The starting design is an 83-residue helical minibinder that lays its fourth helix across the target, a response regulatory domain-containing protein from Actinomycetes, with its first helix also reaching the interface.

Target sequence: MRCLIVDDSAAFRAAATSMLERAGFDVVGIASTEAEALSCAQQLHPDVILLDIDLGAESGFDVAQALHRAGPPEPSVILISTHDEQDFADLIADSPALGFLPKFALSPESILKLVRS

Starting binder sequence: SESEFERVLRELAEKLAARVADDPELVRRLAEQGIDEIYDRFRQKYKEEQPKTPRAILDLAYEALLDVNELVDQVKAERARRQ

Here is the predicted structure of the unmutated complex.
Amino acid sequence: MRCLIVDDSAAFRAAATSMLERAGFDVVGIASTEAEALSCAQQLHPDVILLDIDLGAESGFDVAQALHRAGPPEPSVILISTHDEQDFADLIADSPALGFLPKFALSPESILKLVRS
Amino acid sequence: SESEFERVLRELAEKLAARVADDPELVRRLAEQGIDEIYDRFRQKYKEEQPKTPRAILDLAYEALLDVNELVDQVKAERARRQ
């Protein structure tokens, strides 16, 4: 499974890449901004995008909308956050994203459960 | 501060405990498989990096958290293979 990680923390991106690659995922790219995420999605054609809601000055909800508007082929976007799902329930429900995972429960198994559901 | 670091570490341990509260065999296996070593690496990294902001402390904690989450997946997968 080809993955793009979108997060503004270099430490988190490195740790998540290591975890996913050990589980047999192919991390094809990393990004920290909307512009980078759109460019990487266009060039690398990931199957799945892990997208942090908090990208500093930018919102992952806006990035998810921009990725959706870019059209087919449309990757599966999974929103991630240090906060729980309840904190963003309305925004998640209105998002084109496949689902949401709090970072405290982010794992290869939790990603696969969402993608296969 | 060191008290903020310990609060973050306790919060992570409490979140894990809540996730596994109904599965004492998983708790036992996590202890056997080295979950304490993951927390010790986090403490060692804190001493070495000496993060000064709450954001930097949290970023370091999430490195440790991903290792914990992977260990949980591994232990669950081992149990499933024994059926």

Every structure and effect described here comes from a computer prediction of the complex, and none has been measured.

On binder helix 4, Leu66 sits against a nonpolar patch formed by target Phe12, Ala15, Ala16, Met19 and Leu106. Binder Tyr62, Leu65 and Asn69 line the target loop from Lys103 to Leu106, whose Phe104 also meets Lys15 and Arg19 of binder helix 1. Around them, binder Arg55 pairs with target Asp8, binder Asp67 and Glu70 pair with target Arg22, and binder Asp73 hydrogen-bonds to target Ser107.

Substitutions always refer to the binder. Each variant is built on and compared with the reference, the best design so far, which is initially the starting design.

## Variant 1

Q: What does p.Arg19Leu + p.Leu65Glu, spanning helices 1 and 4, do?

A: It is expected to hurt. Both original residues lie against target Phe104, and Arg19 also hydrogen-bonds to its backbone. Leucine cannot make that bond, and glutamate would bring charge beside an aromatic ring. The variant cannot be placed reliably, and either substitution could be responsible.

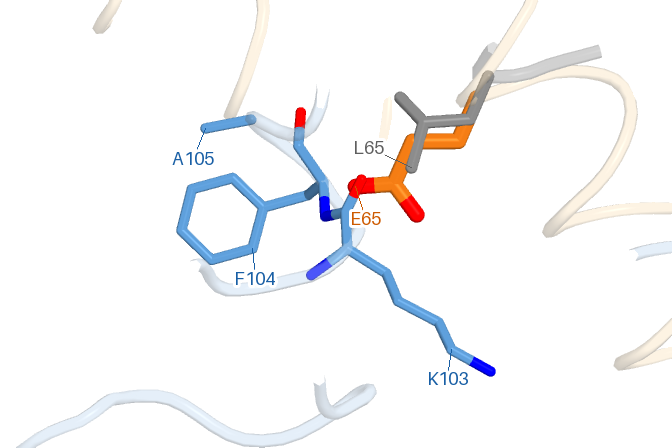
The p.Leu65Glu substitution on the earlier pose, with the old side chain gray, the new one orange, and target Lys103, Phe104 and Ala105 blue. Dashes in these pictures mark polar contacts in a single prediction; a bond that most other predictions lack is treated as absent in the text.

## Variant 2

Q: How does p.Asp59Pro + p.Asn69Leu fare on helix 4?

A: The pair is predicted to impair binding, and its pose is uncertain. Binder Asp59 only grazes target Ser9, but Asn69 hydrogen-bonds to the backbone of target Phe104 and Leu106. Leucine lacks the amide for those bonds, while proline may distort the helix.

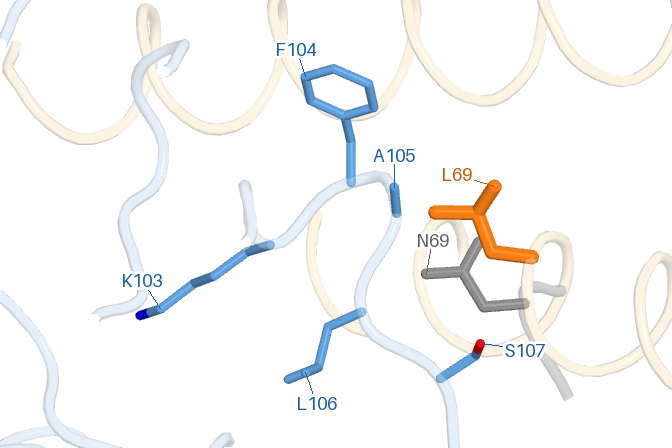
The p.Asn69Leu substitution on the earlier pose, beside target Lys103 through Ser107.

## Variant 3

Q: What about p.Asp73Met, farther along helix 4?

A: This is expected to hurt. Binder Asp73 hydrogen-bonds to target Ser107 and the backbone of target Glu109. A short carboxylate accepts such bonds far better than methionine, a plausible explanation, although no dependable pose confirms it.

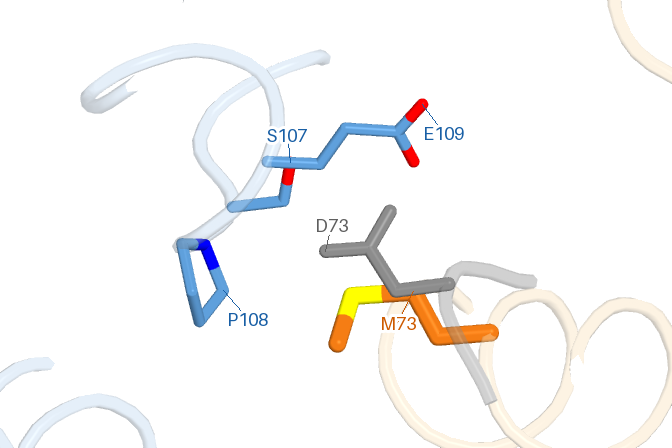
The p.Asp73Met substitution near target Ser107, Pro108 and Glu109.

## Variant 4

Q: What happens when p.Glu70Gly removes a side chain from helix 4?

A: Predicted binding is about the same, so the reference stays. Binder Glu70 touches target Met19 and forms a salt bridge with target Arg22. The variant's placement is unclear, but the result suggests that glutamate brings little net benefit here.

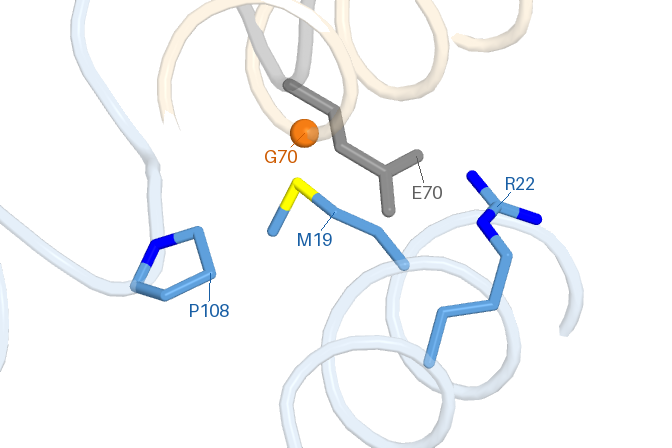
The p.Glu70Gly substitution near target Met19, Arg22 and Pro108.

## Variant 5

Q: What follows from p.Leu66Gln + p.Asn69Asp, midway along helix 4?

A: Binding is predicted to be impaired, with no trustworthy pose. Glutamine would put a polar group on the nonpolar patch around target Phe12 and Met19. Aspartate resembles asparagine in shape but cannot donate hydrogen bonds to the target backbone. Either could account for the loss.

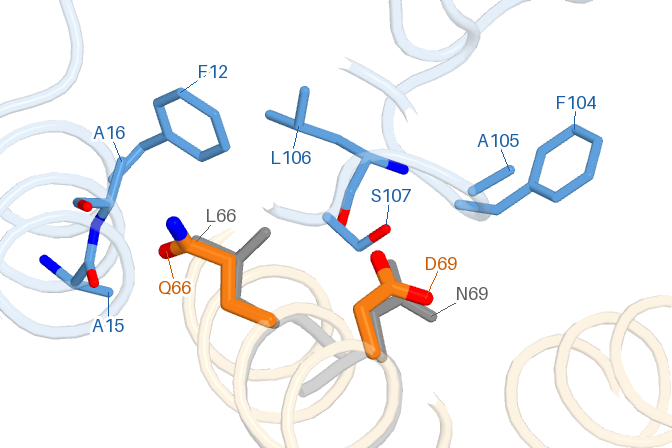
The p.Leu66Gln + p.Asn69Asp pair on the earlier pose, with target Phe12, Ala15, Ala16 and Phe104 through Ser107.

## Variant 6

Q: How does p.Glu63Ala + p.Asp73Lys, which makes helix 4 more positive, compare?

A: It is expected to hurt. Binder Glu63 only brushes target Ala11 and Ala15. Lysine at 73 might seem suited to target Glu109, but it cannot accept the hydrogen bonds that aspartate does. That reading is tentative, given the paired substitutions and an unresolved pose.

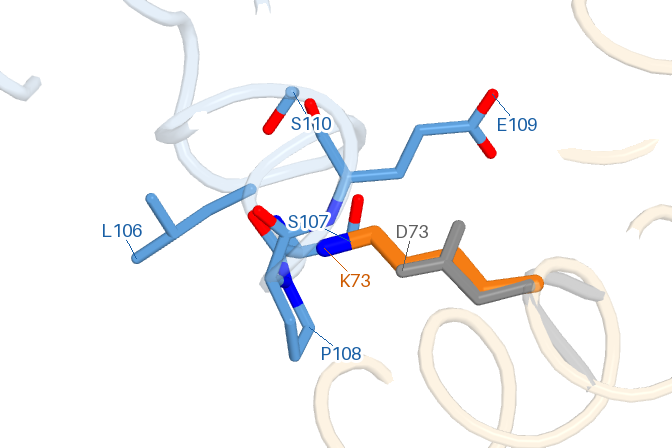
The p.Asp73Lys substitution on the earlier pose, beside target Leu106 through Ser110.

## Variant 7

Q: What does p.Glu70Leu do on helix 4?

A: It is predicted to improve binding greatly, and becomes the reference. Binder Leu70 gives up the salt bridge and nestles against target Met19, Arg22 and Pro108. Methionine, proline and the stem of arginine offer a largely nonpolar surface, which apparently rewards packing more than charge pairing.

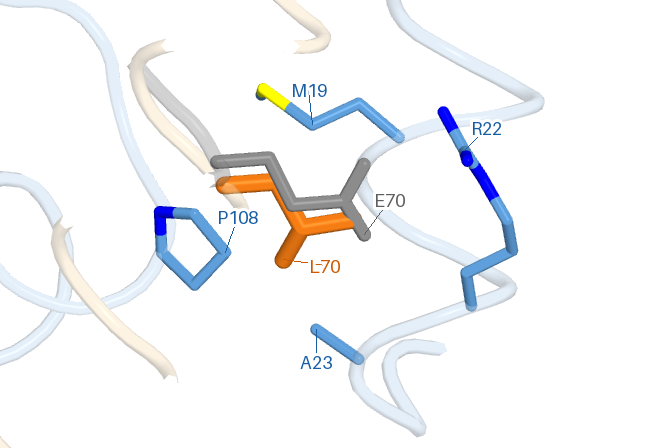
The p.Glu70Leu substitution among target Met19, Arg22, Ala23 and Pro108.

## Variant 8

Q: What is the effect of p.Tyr62Leu + p.Leu65Ile, a turn apart on helix 4?

A: The pair is expected to help, and both are carried forward. Binder Leu62 keeps tyrosine's contact with target Lys103, while binder Leu58 takes over at target Thr82. Binder Ile65 stays on target Phe104. Binder Lys15 gains a salt bridge with target Asp84, and Arg19 shifts its packing from target Phe104 to Ala105. The helices may settle more comfortably, though neither substitution can be credited alone.

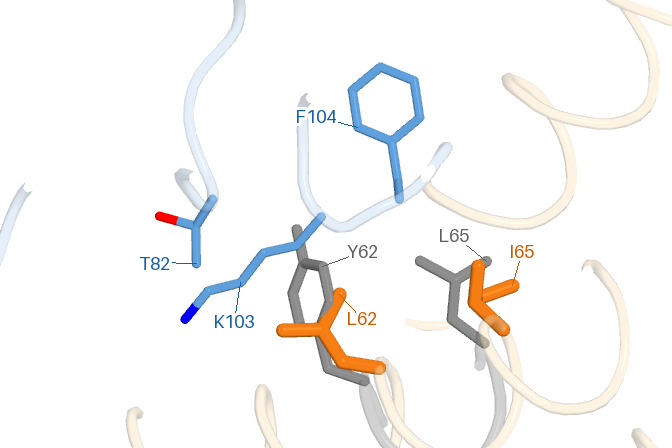
The p.Tyr62Leu + p.Leu65Ile pair beside target Thr82, Lys103 and Phe104.

## Variant 9

Q: How does p.Arg19Leu fare by itself on helix 1?

A: It is predicted to impair binding severely. Arginine's hydrogen bond to the target Phe104 backbone and its contact with target Ala105 disappear, and leucine finds no lasting partner. Binder Lys15 also lets go of target Asp84 and Phe104. Helix 4 gains some contacts, apparently too little to offset helix 1 disengaging.

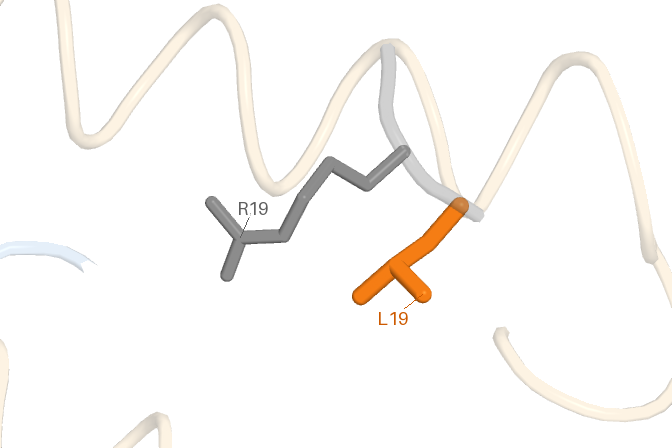
The p.Arg19Leu substitution, with the old binder laid onto the new pose and no target residue close enough to draw.

## Variant 10

Q: What comes of p.Arg55Ala + p.Asn69Glu on helix 4?

A: This is expected to hurt badly, and no reliable pose emerges. In the reference, binder Arg55 forms salt bridges with target Asp7 and Asp8, which alanine cannot replace. Glutamate at 69 is longer than asparagine and cannot donate hydrogen bonds to the target loop. Both losses may contribute.

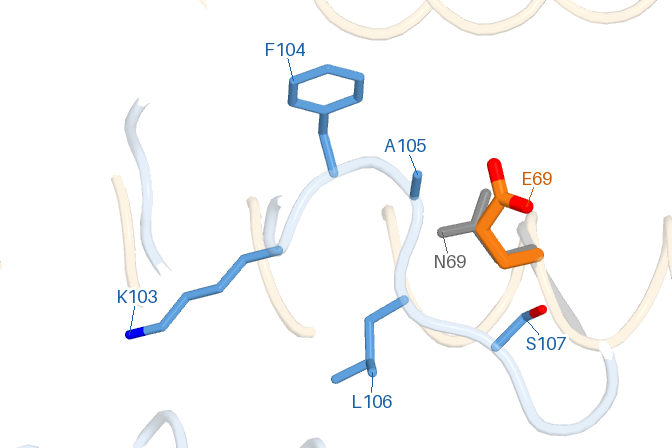
The p.Asn69Glu substitution on the earlier pose, beside target Lys103 through Ser107.

## Variant 11

Q: What does p.Leu16Gln + p.Arg19Leu do on helix 1?

A: It is predicted to improve binding, and becomes the reference. Binder Leu16 has no stable target contact, whereas Gln16 lightly touches target Phe104. Leu19 lacks arginine's backbone bond but now rests on target Phe104 and Ala105. Binder Asp59 gains contact with target Ala11, while Lys15 loses its bridge to target Asp84.

Only Gln16 separates this from variant 9, so it seems to let Leu19 engage, although its own faint contact does not explain how. A substitution's value can depend on its neighbors.

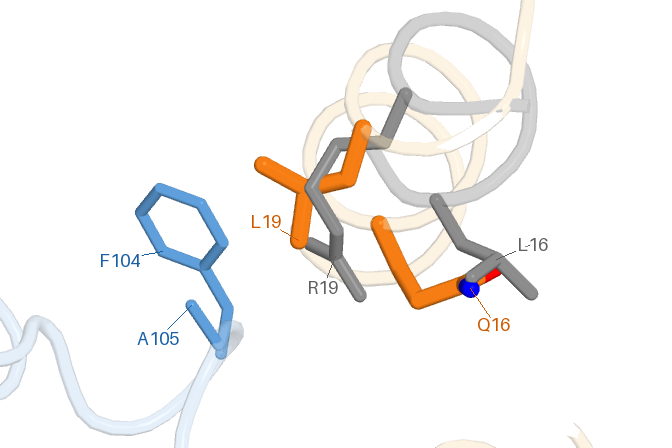
The p.Leu16Gln + p.Arg19Leu pair beside target Phe104 and Ala105.

## Variant 12

Q: What if p.Asp67Asn + p.Lys76Gln replaces charges on helix 4 with amides?

A: Little change is expected, and the reference stands. Binder Asn67 holds target Arg22 by a hydrogen bond instead of a salt bridge. The bridge from binder Lys76 to target Glu109 goes, but so does the close approach of like charges between binder Asp73 and that glutamate. These effects may cancel.

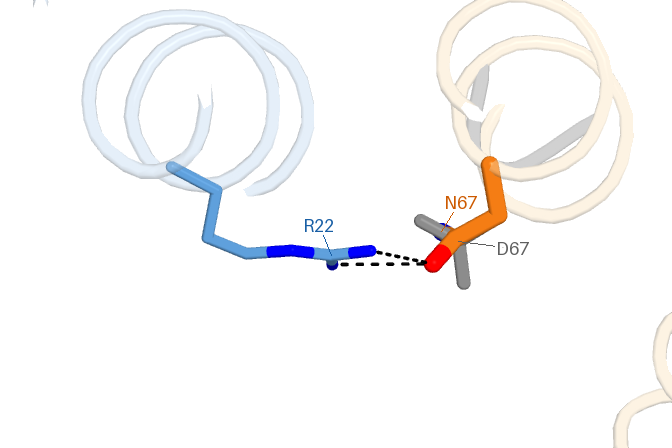
The p.Asp67Asn substitution beside target Arg22.

## Variant 13

Q: How does p.Asp59Trp + p.Lys76Ser, toward opposite ends of helix 4, compare?

A: It is expected to hurt. Binder Trp59 keeps aspartate's hydrogen bond to target Ser9 and contact with Ala11, and spreads onto target Phe12 and Thr82. However, salt bridges vanish between binder Lys76 and target Glu109, and between binder Arg55 and target Asp7. The bulky ring may shift the helix, though its effect is not isolated.

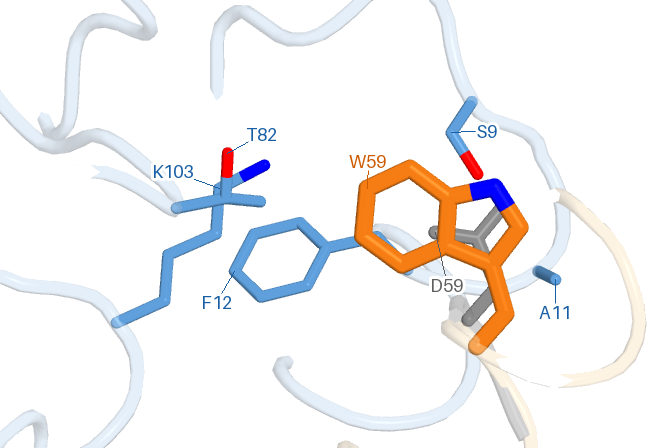
The p.Asp59Trp substitution among target Ser9, Ala11, Phe12, Thr82 and Lys103.

## Variant 14

Q: What results from p.Asp36Glu + p.Leu70Ala, on helices 3 and 4?

A: Binding is predicted to be greatly impaired. Binder position 36 makes no consistent target contact with either side chain. Ala70 only just reaches target Met19, giving up leucine's packing on target Arg22 and Pro108, and binder Lys76 loses its salt bridge. The shortened side chain at 70 is the likelier cause.

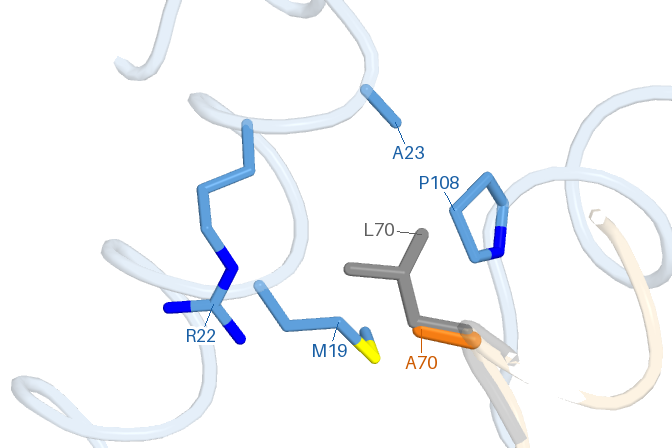
The p.Leu70Ala substitution near target Met19, Arg22, Ala23 and Pro108.

## Variant 15

Q: What about p.Asp59Ser + p.Leu66Ala on helix 4?

A: The pair is expected to hurt substantially. Binder Ser59 retains the hydrogen bond to target Ser9, though not the contact with Ala11. Ala66 merely skims target Met19, where leucine covers the whole nonpolar patch. Binder Leu70 also loses target Pro108, and binder Arg55 loses target Asp7. A gap at the interface's center probably explains most of the loss.

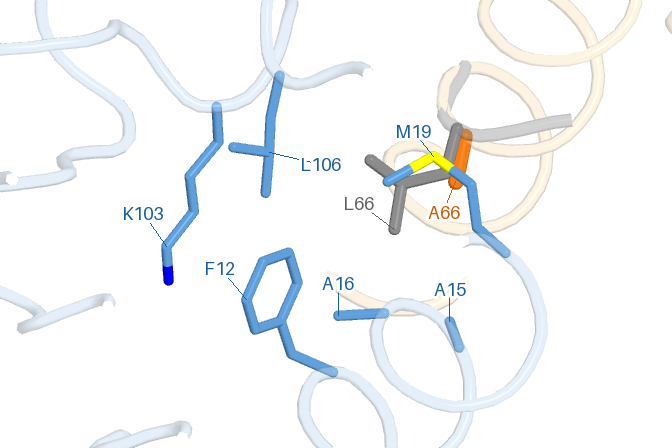
The p.Leu66Ala substitution among target Phe12, Ala15, Ala16, Met19, Lys103 and Leu106.

## Variant 16

Q: What does p.Lys45Arg + p.Gln74Glu do on helices 3 and 4?

A: It is predicted to leave binding essentially unchanged, and is not kept. Neither position engages the target steadily, before or after, which fits a neutral result.

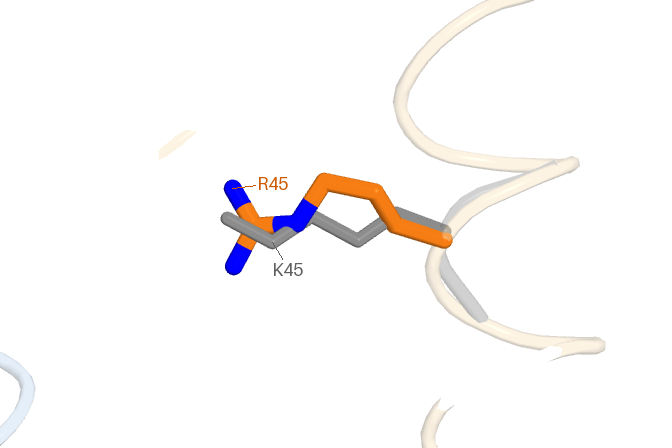
The p.Lys45Arg substitution, with no target residue near enough to draw.

## Variant 17

Q: How does an aromatic ring on helix 4, through p.Leu62Phe, fare?

A: It is predicted to impair binding sharply. Binder Phe62 keeps leucine's contacts with target Phe12 and Lys103 and adds target Thr82. Elsewhere, although binder Leu58 reaches target Phe104, binder Leu19 comes off target Phe104 and Ala105, and Arg55 loses target Asp7. The larger ring seems to disturb the overall fit, consistent with the gain when tyrosine is replaced in variant 8.

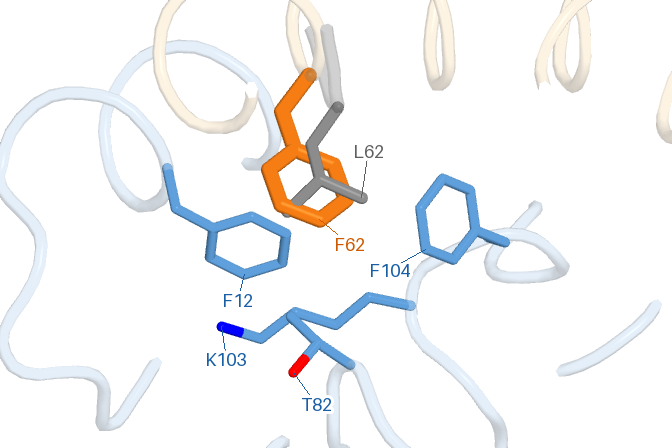
The p.Leu62Phe substitution among target Phe12, Thr82, Lys103 and Phe104.

## Variant 18

Q: What is the effect of p.Leu19Lys + p.Asn69Asp, on helices 1 and 4?

A: It is expected to hurt a great deal, and leaves the binder's position in doubt. Lysine would bring charge to where leucine covers target Phe104 and Ala105, while aspartate removes the amide that bonds to the target backbone. Their shares cannot be separated.

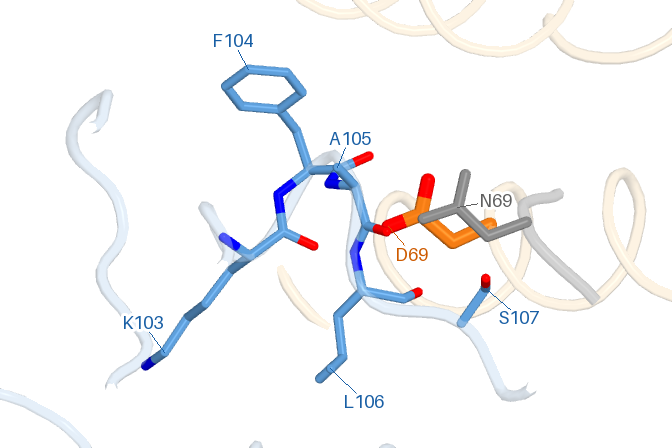
The p.Asn69Asp substitution on the earlier pose, beside target Lys103 through Ser107.

## Variant 19

Q: What happens with p.Leu70His on helix 4?

A: It is predicted to impair binding. Binder His70 lies against target Arg22 and Ala23 but loses leucine's contacts with target Met19 and Pro108. A flat, polar ring probably matches that nonpolar surface less well than a branched aliphatic chain.

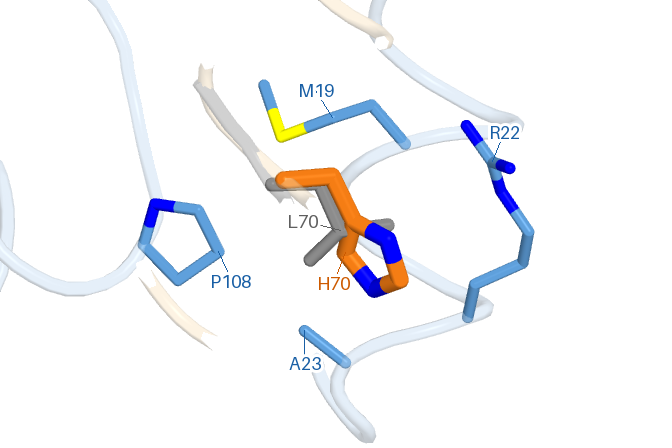
The p.Leu70His substitution among target Met19, Arg22, Ala23 and Pro108.

## What the predictions favor

The best design overall is variant 11, which carries p.Leu16Gln + p.Arg19Leu + p.Tyr62Leu + p.Leu65Ile + p.Glu70Leu. It is predicted to bind far better than the start, and its interface is modelled with confidence.

Its sequence: SESEFERVLRELAEKQAALVADDPELVRRLAEQGIDEIYDRFRQKYKEEQPKTPRAILDLALEAILDVNLLVDQVKAERARRQ

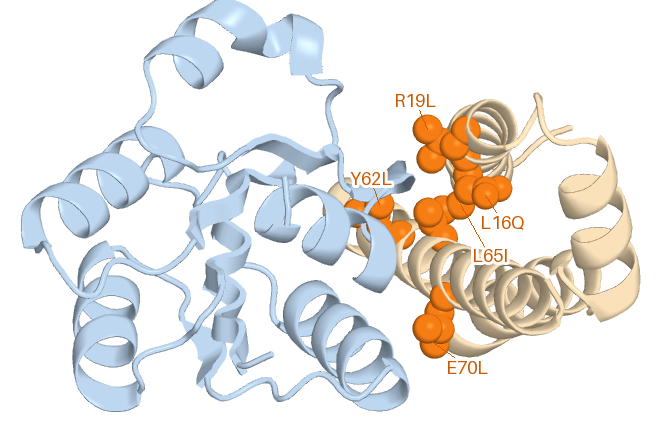
The whole final complex, with the target pale blue, the binder pale orange and side chains that differ from the start as orange spheres.

The predictions favor a helix presenting medium-sized aliphatic side chains: Leu66 on the patch around target Phe12 and Met19, Leu70 against target Met19, Arg22 and Pro108, and Leu62 against target Phe12 and Lys103. Binder Ile65 and Leu19 cover target Phe104, although leucine at 19 is favored only alongside Gln16 in this series.

Around that core, they favor keeping specific polar partners: binder Asn69 for the backbone of target Phe104 and Leu106, Asp73 for target Ser107 and the Glu109 backbone, and Arg55 for target Asp7 and Asp8. The evidence for Asn69 and Arg55, like that for Leu66 and Ile65, comes only from paired substitutions. The charges at binder positions 67 and 76 appear more negotiable.

The predictions argue against small or polar side chains at binder positions 66 and 70, an aromatic ring at 62, and replacing the hydrogen-bonding groups at 69 and 73. They also warn against bulk that adds local contacts while loosening the rest of the interface.